The surface that this binder covered on adenosylcobinamide kinase from Oscillospiraceae was made of loops rich in small residues, flanked by largely nonpolar strand positions and charged side chains from a helix. The binder was a helical minibinder of 80 residues. Every structure and outcome described here came from prediction, and nothing was measured.

Target sequence: MTLIIGGAYSGKTDFALRKYSLNESEIIDGSDCAEDRIYSCRAIKNFHLFVQKYGIETGTELAERIYLRNPGIVIISNEIGSGIIPMEKQDRLWREETGRACCVIAKHSESVIRMCCGIPVFLKGEQDGD

Starting binder sequence: QLSPEERARIIRIFRRNLRKNVRNYAAMSREELRRIGQFLLARGISKEEFKNMIEKLKKSPDKGSKAAYKVIKRIYRAIQ

The starting binder could not be placed on the target with confidence. Each mutant was made from, and compared with, the best design up to that point, called the parent sequence. Residues belong to the binder unless marked as the target's.

N24H+P61G scored far above the starting design and became the parent sequence. The binder now had a defined position, in which His24, on helix 1, hydrogen-bonded to the backbone of target Ala8 and lay against target Tyr9. Histidine offers both a flat ring and polar nitrogens, a plausible match for a loop presenting a tyrosine and accessible backbone. Gly61, in a binder loop, made no consistent contact, although an indirect contribution could not be excluded.

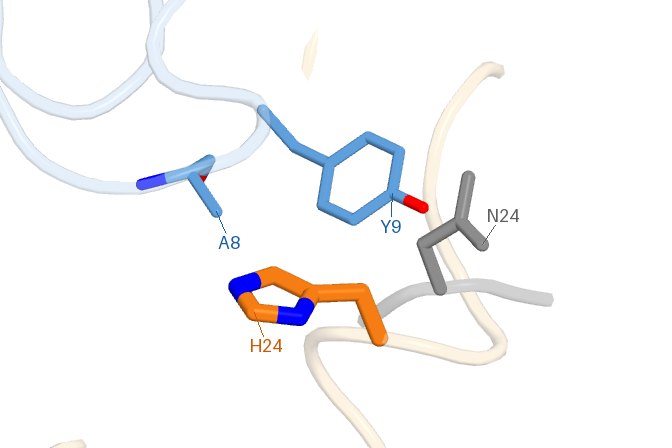
N24H beside target Ala8 and Tyr9, with the old side chain gray, the new one orange and target residues blue. Here and below, any dashes link polar atoms that lie close in one sampled model; the discussion ignores those that don't recur across predictions.

F14M+Y25L+R43K scored far below the parent sequence. Phe14 and Tyr25, on helix 1, had both rested against target Cys117, while Arg43, on helix 2, grazed target Ile119, Pro120 and Val121. The mutant had no reliable placement. Removing two aromatic rings from around the cysteine was a likely cause, though the mutations were not separated.

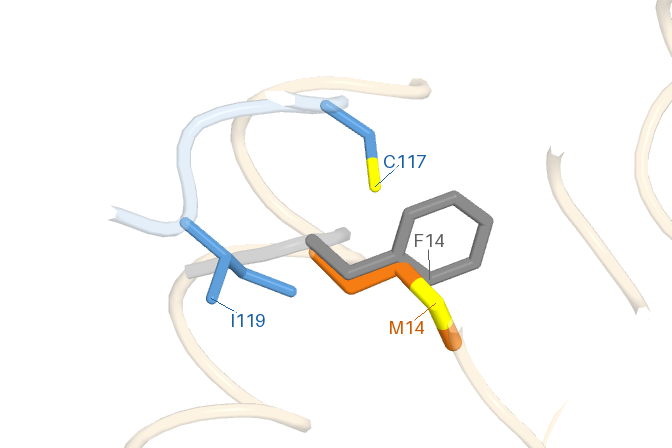
F14M, overlaid on the parent's pose, near target Cys117 and Ile119.

With I13L+N17R, the design fell far below its parent. In helix 1, Ile13 had packed against target Gly118 and Ile119, and Asn17 had hydrogen-bonded to the backbone of target Tyr9 while touching target Cys117 and Gly118. A short amide thus linked two target loops. Arginine may have been too long for that space, but either mutation could have cost the binder its defined position.

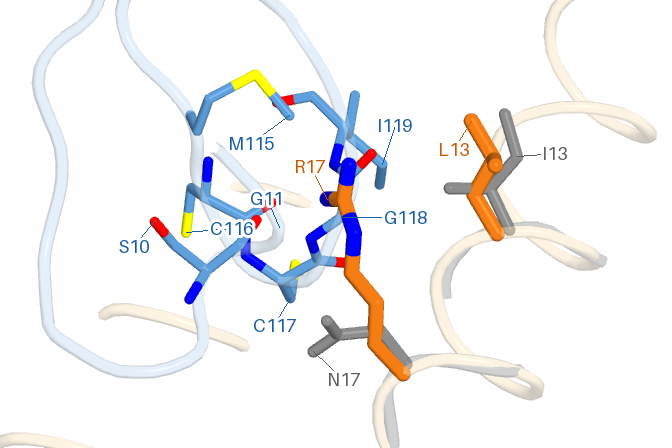
N17R and I13L on the parent's pose, with target Ser10, Gly11 and Met115 to Ile119.

H24V+F39Y also scored far lower, and no convincing complex emerged. Valine could not reproduce the hydrogen bond from His24 to target Ala8 or offer a ring to target Tyr9. Phe39, on helix 2, had covered target Cys116, Cys117, Ile119 and Val121, a nonpolar patch where tyrosine's added hydroxyl might have lacked a partner.

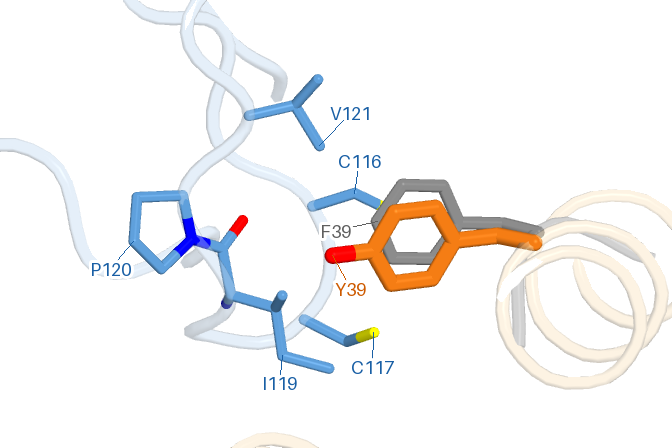
F39Y, overlaid on the parent's pose, by target Cys116, Cys117, Ile119 and Val121.

The mutant F14Y+Y25F+F39I came in far below the parent sequence. All three original rings had touched target Cys117. The mutations added a hydroxyl to one, removed it from another and replaced the third with a branched aliphatic group. Such exchanges look mild on paper, so the loss of a dependable pose suggested that shape mattered here as well as hydrophobicity.

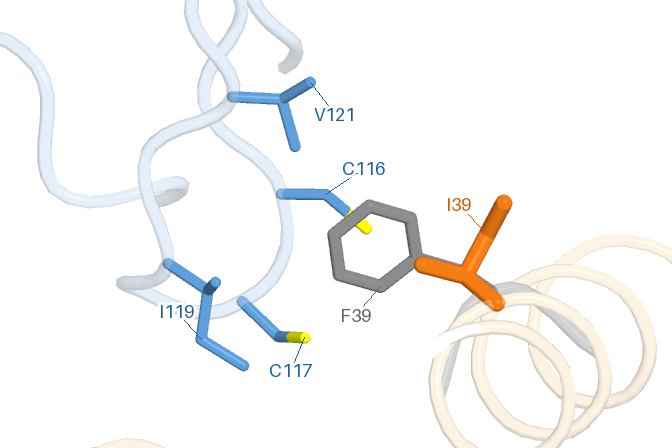
F39I on the parent's pose, facing target Cys116, Cys117, Ile119 and Val121.

H24L+R43W scored far below the parent, with its placement left uncertain. Leucine, like valine before it, lacked the ring and polar atoms that His24 had presented to target Ala8 and Tyr9. Tryptophan also put a rigid, bulky group where flexible Arg43 had only brushed the target strand from Ile119 to Val121. Either might have done the damage.

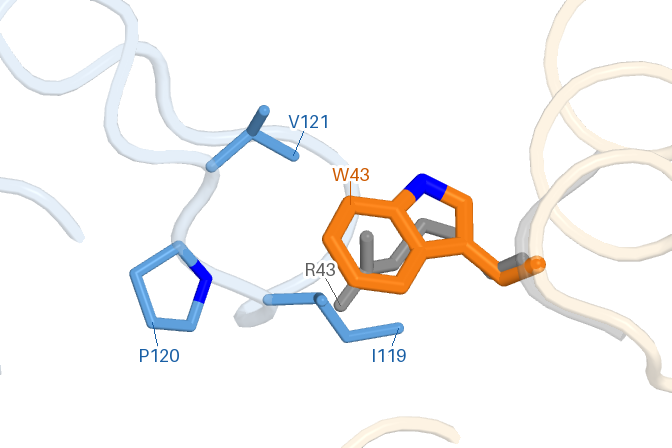
R43W, overlaid on the parent's pose, beside target Ile119, Pro120 and Val121.

R43Q+K47L+I54M scored above the parent sequence, and all three mutations were carried forward. The shorter, neutral Gln43 still grazed target Ile119 and Val121 but no longer reached target Pro120. Positions 47 and 54, on helix 3, had no lasting contact with the target before or after. The contacts did not explain the gain; reduced positive charge or altered packing within the binder were possibilities.

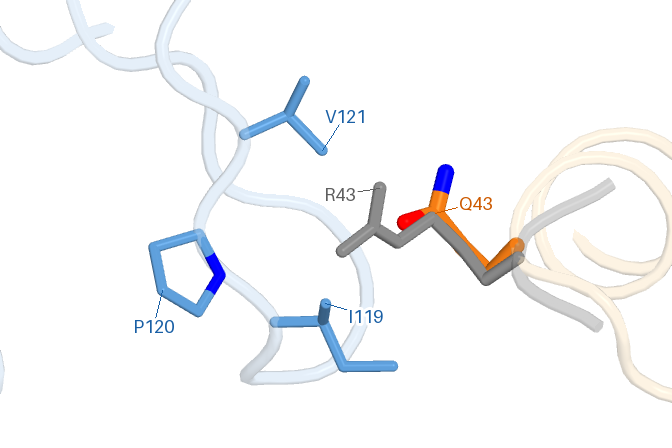
R43Q next to target Ile119, Pro120 and Val121.

E5A+I13L came out above its parent and replaced it. Position 5, on helix 1, stayed off the interface. Where Ile13 had pressed on target Gly118 and Ile119, Leu13 lightly touched a wider area, target Arg18 and Cys117 to Pro120. Binder Arg16 also came close to target Arg18, a normally unfavorable pairing of like charges. Alanine and leucine both suit helices, which may have helped. The tolerance of Leu13 here pointed to N17R as the likelier problem in I13L+N17R.

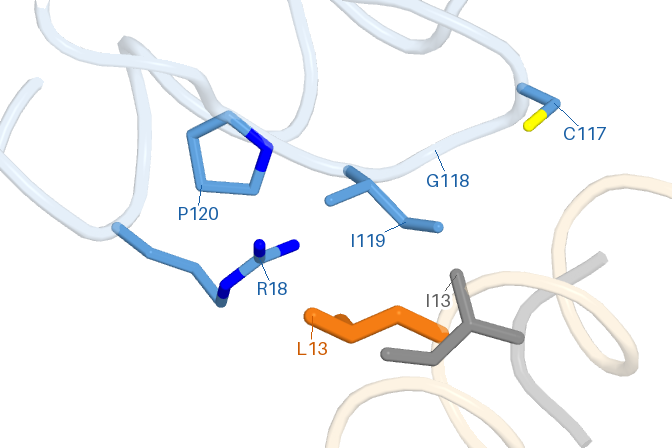
I13L with target Arg18 and Cys117 to Pro120.

I36V+I45L dropped far below the new parent sequence. Ile36, on helix 2, had packed against target Cys117, whereas Ile45 lay in a loop without steady target contact. Valine is only one carbon smaller, yet the mutant had no settled position. A gap beside the cysteine could have been responsible, as could a change in the binder's loop.

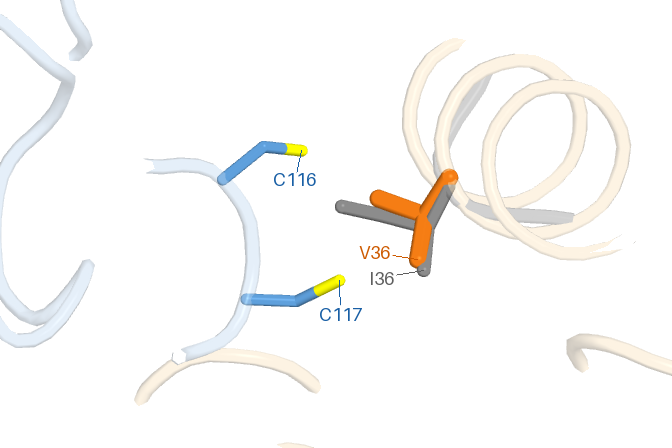
I36V on the parent's pose, near target Cys116 and Cys117.

F14P+N17D scored far lower than the parent and could not be placed reliably. Proline removed the ring that had met target Cys117 and, lacking a backbone NH, probably disturbed helix 1. Aspartate kept the size of Asn17 but added a charge and gave up the donor group that may have bonded to the backbone of target Tyr9.

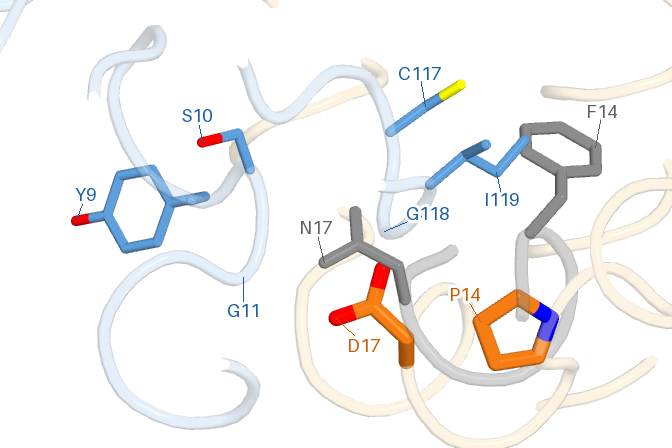
N17D and F14P on the parent's pose, with target Tyr9 to Gly11 and Cys117 to Ile119.

For F14L+Y25S+L40V, the score was far below that of the parent. Phe14 and Tyr25 on helix 1 and Leu40 on helix 2 had all converged on target Cys117, and each replacement was smaller. Shrinking them together presumably opened the pocket around that residue, consistent with the absence of a well-defined complex.

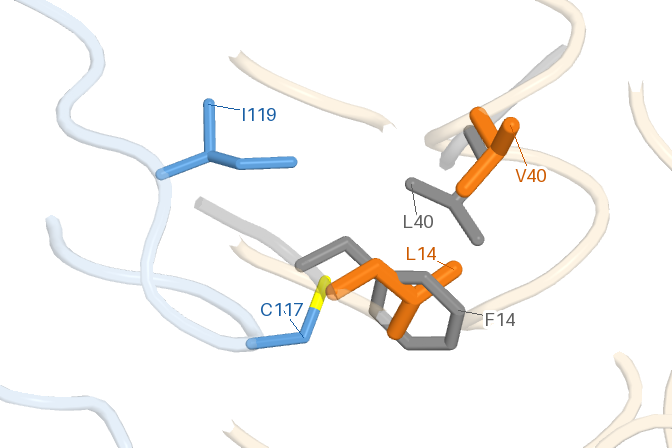
F14L and L40V, overlaid on the parent's pose, by target Cys117 and Ile119.

F14L+N17Q+I36V likewise landed far below the parent, with no trustworthy pose. Leu14 and Val36 trimmed side chains that had enclosed target Cys117. Glutamine preserved the amide of Asn17 but held it one carbon farther out, which could have spoiled the hydrogen bond to target Tyr9, since a backbone partner has little freedom to adjust.

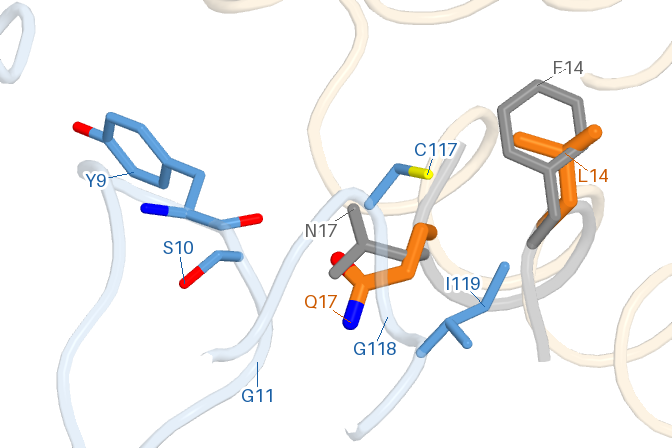
N17Q and F14L on the parent's pose, beside target Tyr9 to Gly11 and Cys117 to Ile119.

L13Y+N21Y+F39L scored far below the parent sequence. Large rings replaced Leu13, which had skimmed the target around Gly118, and Asn21, which had leaned from helix 1 on target Tyr9. Meanwhile Phe39 lost the ring that had covered the nonpolar patch around target Cys116. Crowding on one helix or thinner packing on the other might explain why the placement became uncertain.

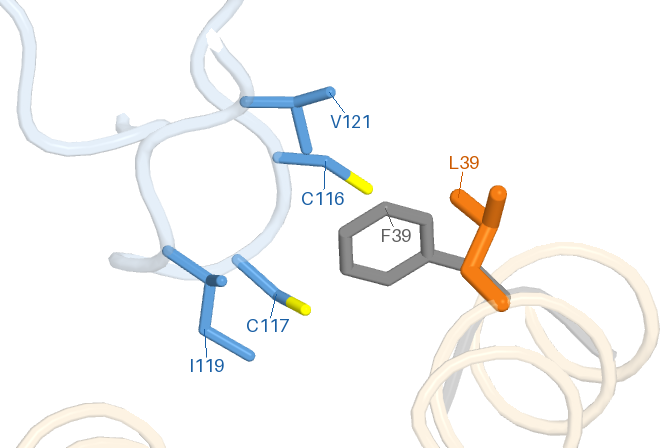
F39L, overlaid on the parent's pose, with target Cys116, Cys117, Ile119 and Val121.

L2A+A68M scored about level with the parent and was not kept. Neither position 2, in the N-terminal loop, nor position 68, on helix 4, made consistent contact with the target in either design. Changes in side-chain size seemed to matter little at these sites.

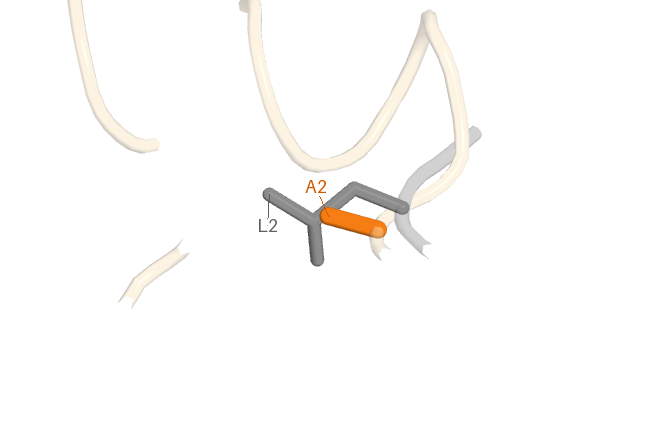
L2A, with no target residue near enough to draw.

E6R+I10V left the score essentially unchanged, and the parent sequence stood. On helix 1, Arg6 reached target Asp130, whereas Glu6 had had no steady partner, but the opposite charges brought no evident benefit. Val10 kept the contact that Ile10 had made with target Ile119, suggesting that a slightly smaller nonpolar group sufficed there.

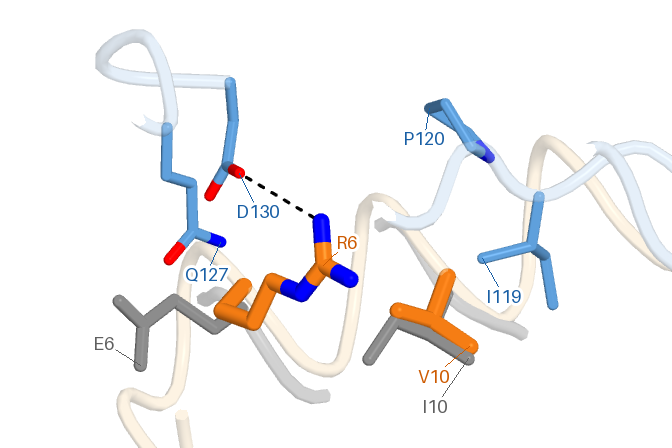
E6R and I10V with target Ile119, Pro120, Gln127 and Asp130.

N17F+L40M scored far below the parent, although it retained a defined pose. Phe17 spread over target Tyr9, Ser10, Gly11, Cys117 and Gly118 but lost the hydrogen bond of Asn17. Met40 met target Ile119 where Leu40 had met target Cys117. Elsewhere, Phe39 left target Cys117 and Asn21 left target Tyr9. Tyr25 gained a hydrogen bond to the backbone of target Tyr9, and Arg16 moved away from target Arg18, but these apparently did not compensate for the lost bond and the looser enclosure of the cysteine.

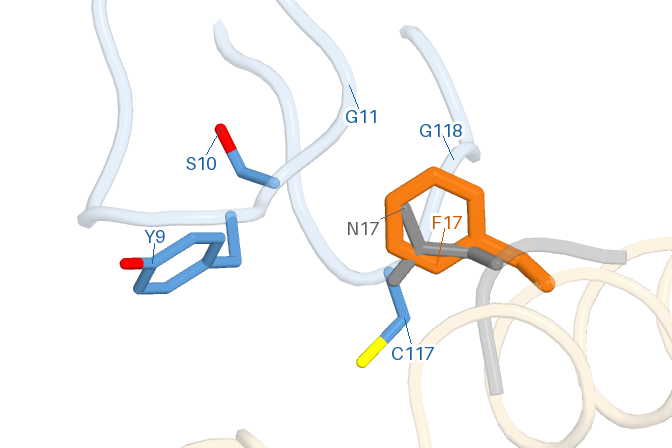
N17F among target Tyr9, Ser10, Gly11, Cys117 and Gly118.

E6R+A26S roughly matched the parent sequence and was set aside. This time Arg6 only brushed target Gln127, and position 26, also on helix 1, had no regular contact as either alanine or serine. The change of partner from one mutant to another suggested that Arg6 had no specific site on the target's C-terminal tail.

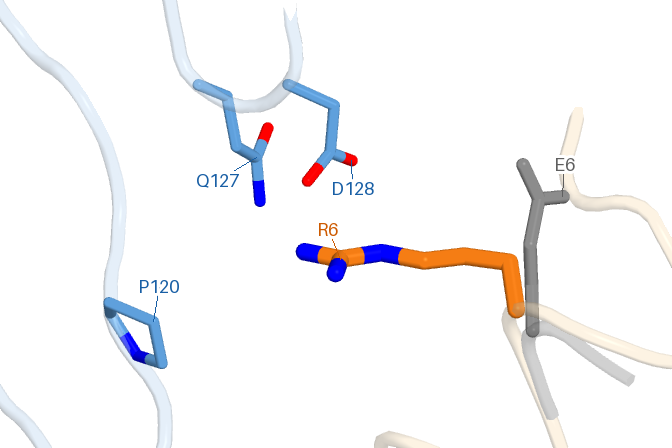
E6R near target Pro120, Gln127 and Asp128.

N17Q+Y25W fell far below the parent and yielded no clear arrangement on the target. Both mutations preserved chemical class while adding size, lengthening the amide that had bonded to target Tyr9 and enlarging a ring that had touched target Cys117. A snug site would account for this, though neither mutation was tested alone.

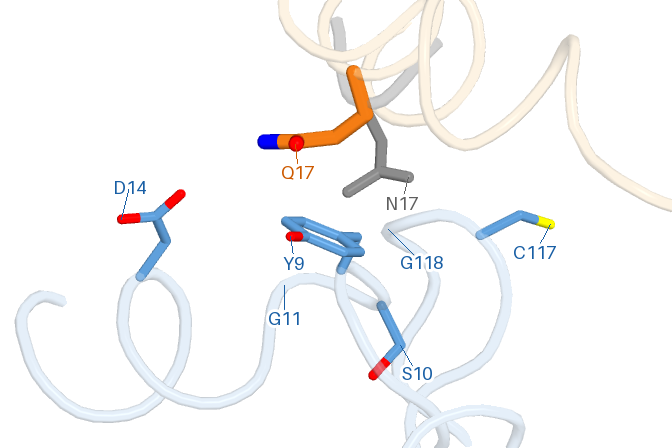
N17Q on the parent's pose, with target Tyr9 to Gly11, Asp14, Cys117 and Gly118.

N17V+H24W scored far below the parent sequence, again without a reliable placement. Valine's side chain could not hydrogen-bond to the backbone of target Tyr9 as Asn17 had. In this parent, His24 still lay against that tyrosine but no longer showed its bond to target Ala8, so any harm from tryptophan more probably came from bulk.

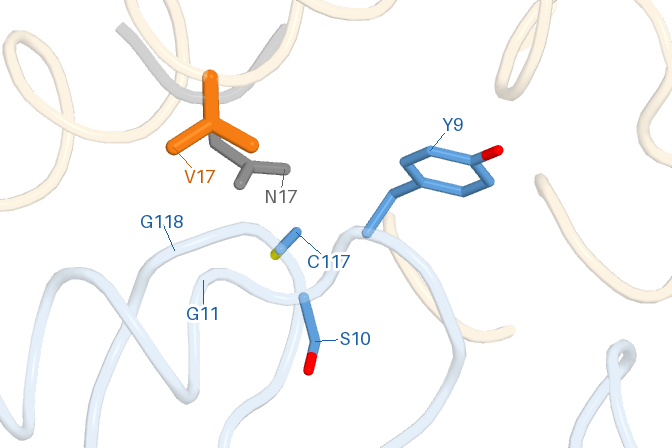
N17V, overlaid on the parent's pose, by target Tyr9 to Gly11, Cys117 and Gly118.

The best design overall therefore carried E5A+I13L+N24H+R43Q+K47L+I54M+P61G. It scored far above the start and had a confidently predicted interface.

Final binder sequence: QLSPAERARIIRLFRRNLRKNVRHYAAMSREELRRIGQFLLAQGISLEEFKNMMEKLKKSGDKGSKAAYKVIKRIYRAIQ

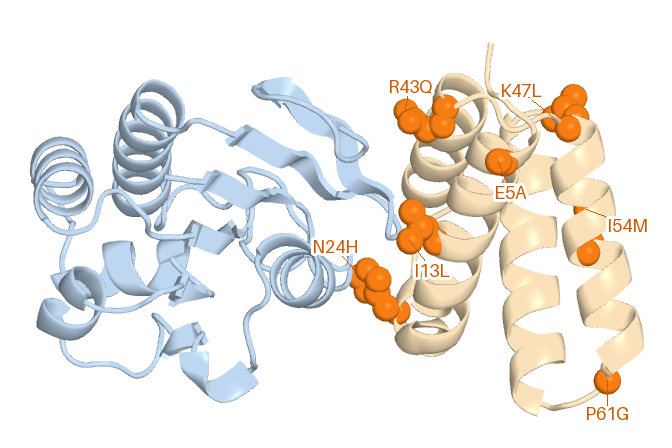
The whole final complex, with the target pale blue, the binder pale orange and side chains that differ from the start as orange spheres.

Against this target, the predictions favored a close-fitting, largely nonpolar pocket around target Cys117, built from aromatic Phe14 and Tyr25 on helix 1 and Ile36, Phe39 and Leu40 on helix 2. Phe39 extended that surface over target Cys116, Ile119 and Val121, and either isoleucine or valine at position 10 could meet target Ile119. At the target's Tyr9 loop they favored compact polar side chains: Asn17 for the backbone hydrogen bond, with Asn21 and His24 against the tyrosine. Lys20 added a salt bridge to target Asp14, while Arg16 remained near the like charge of target Arg18; neither was mutated, so their importance was untested.

The changes to avoid, as far as predicted binding went, were replacing Asn17 or His24 and shrinking, enlarging or reshaping the pocket residues. Every mutant that did so scored far lower, even with conservative substitutions, although each carried several mutations and individual blame remained an inference. The predictions left more freedom at the rim, as with Leu13 and Gln43, and at several positions away from the target.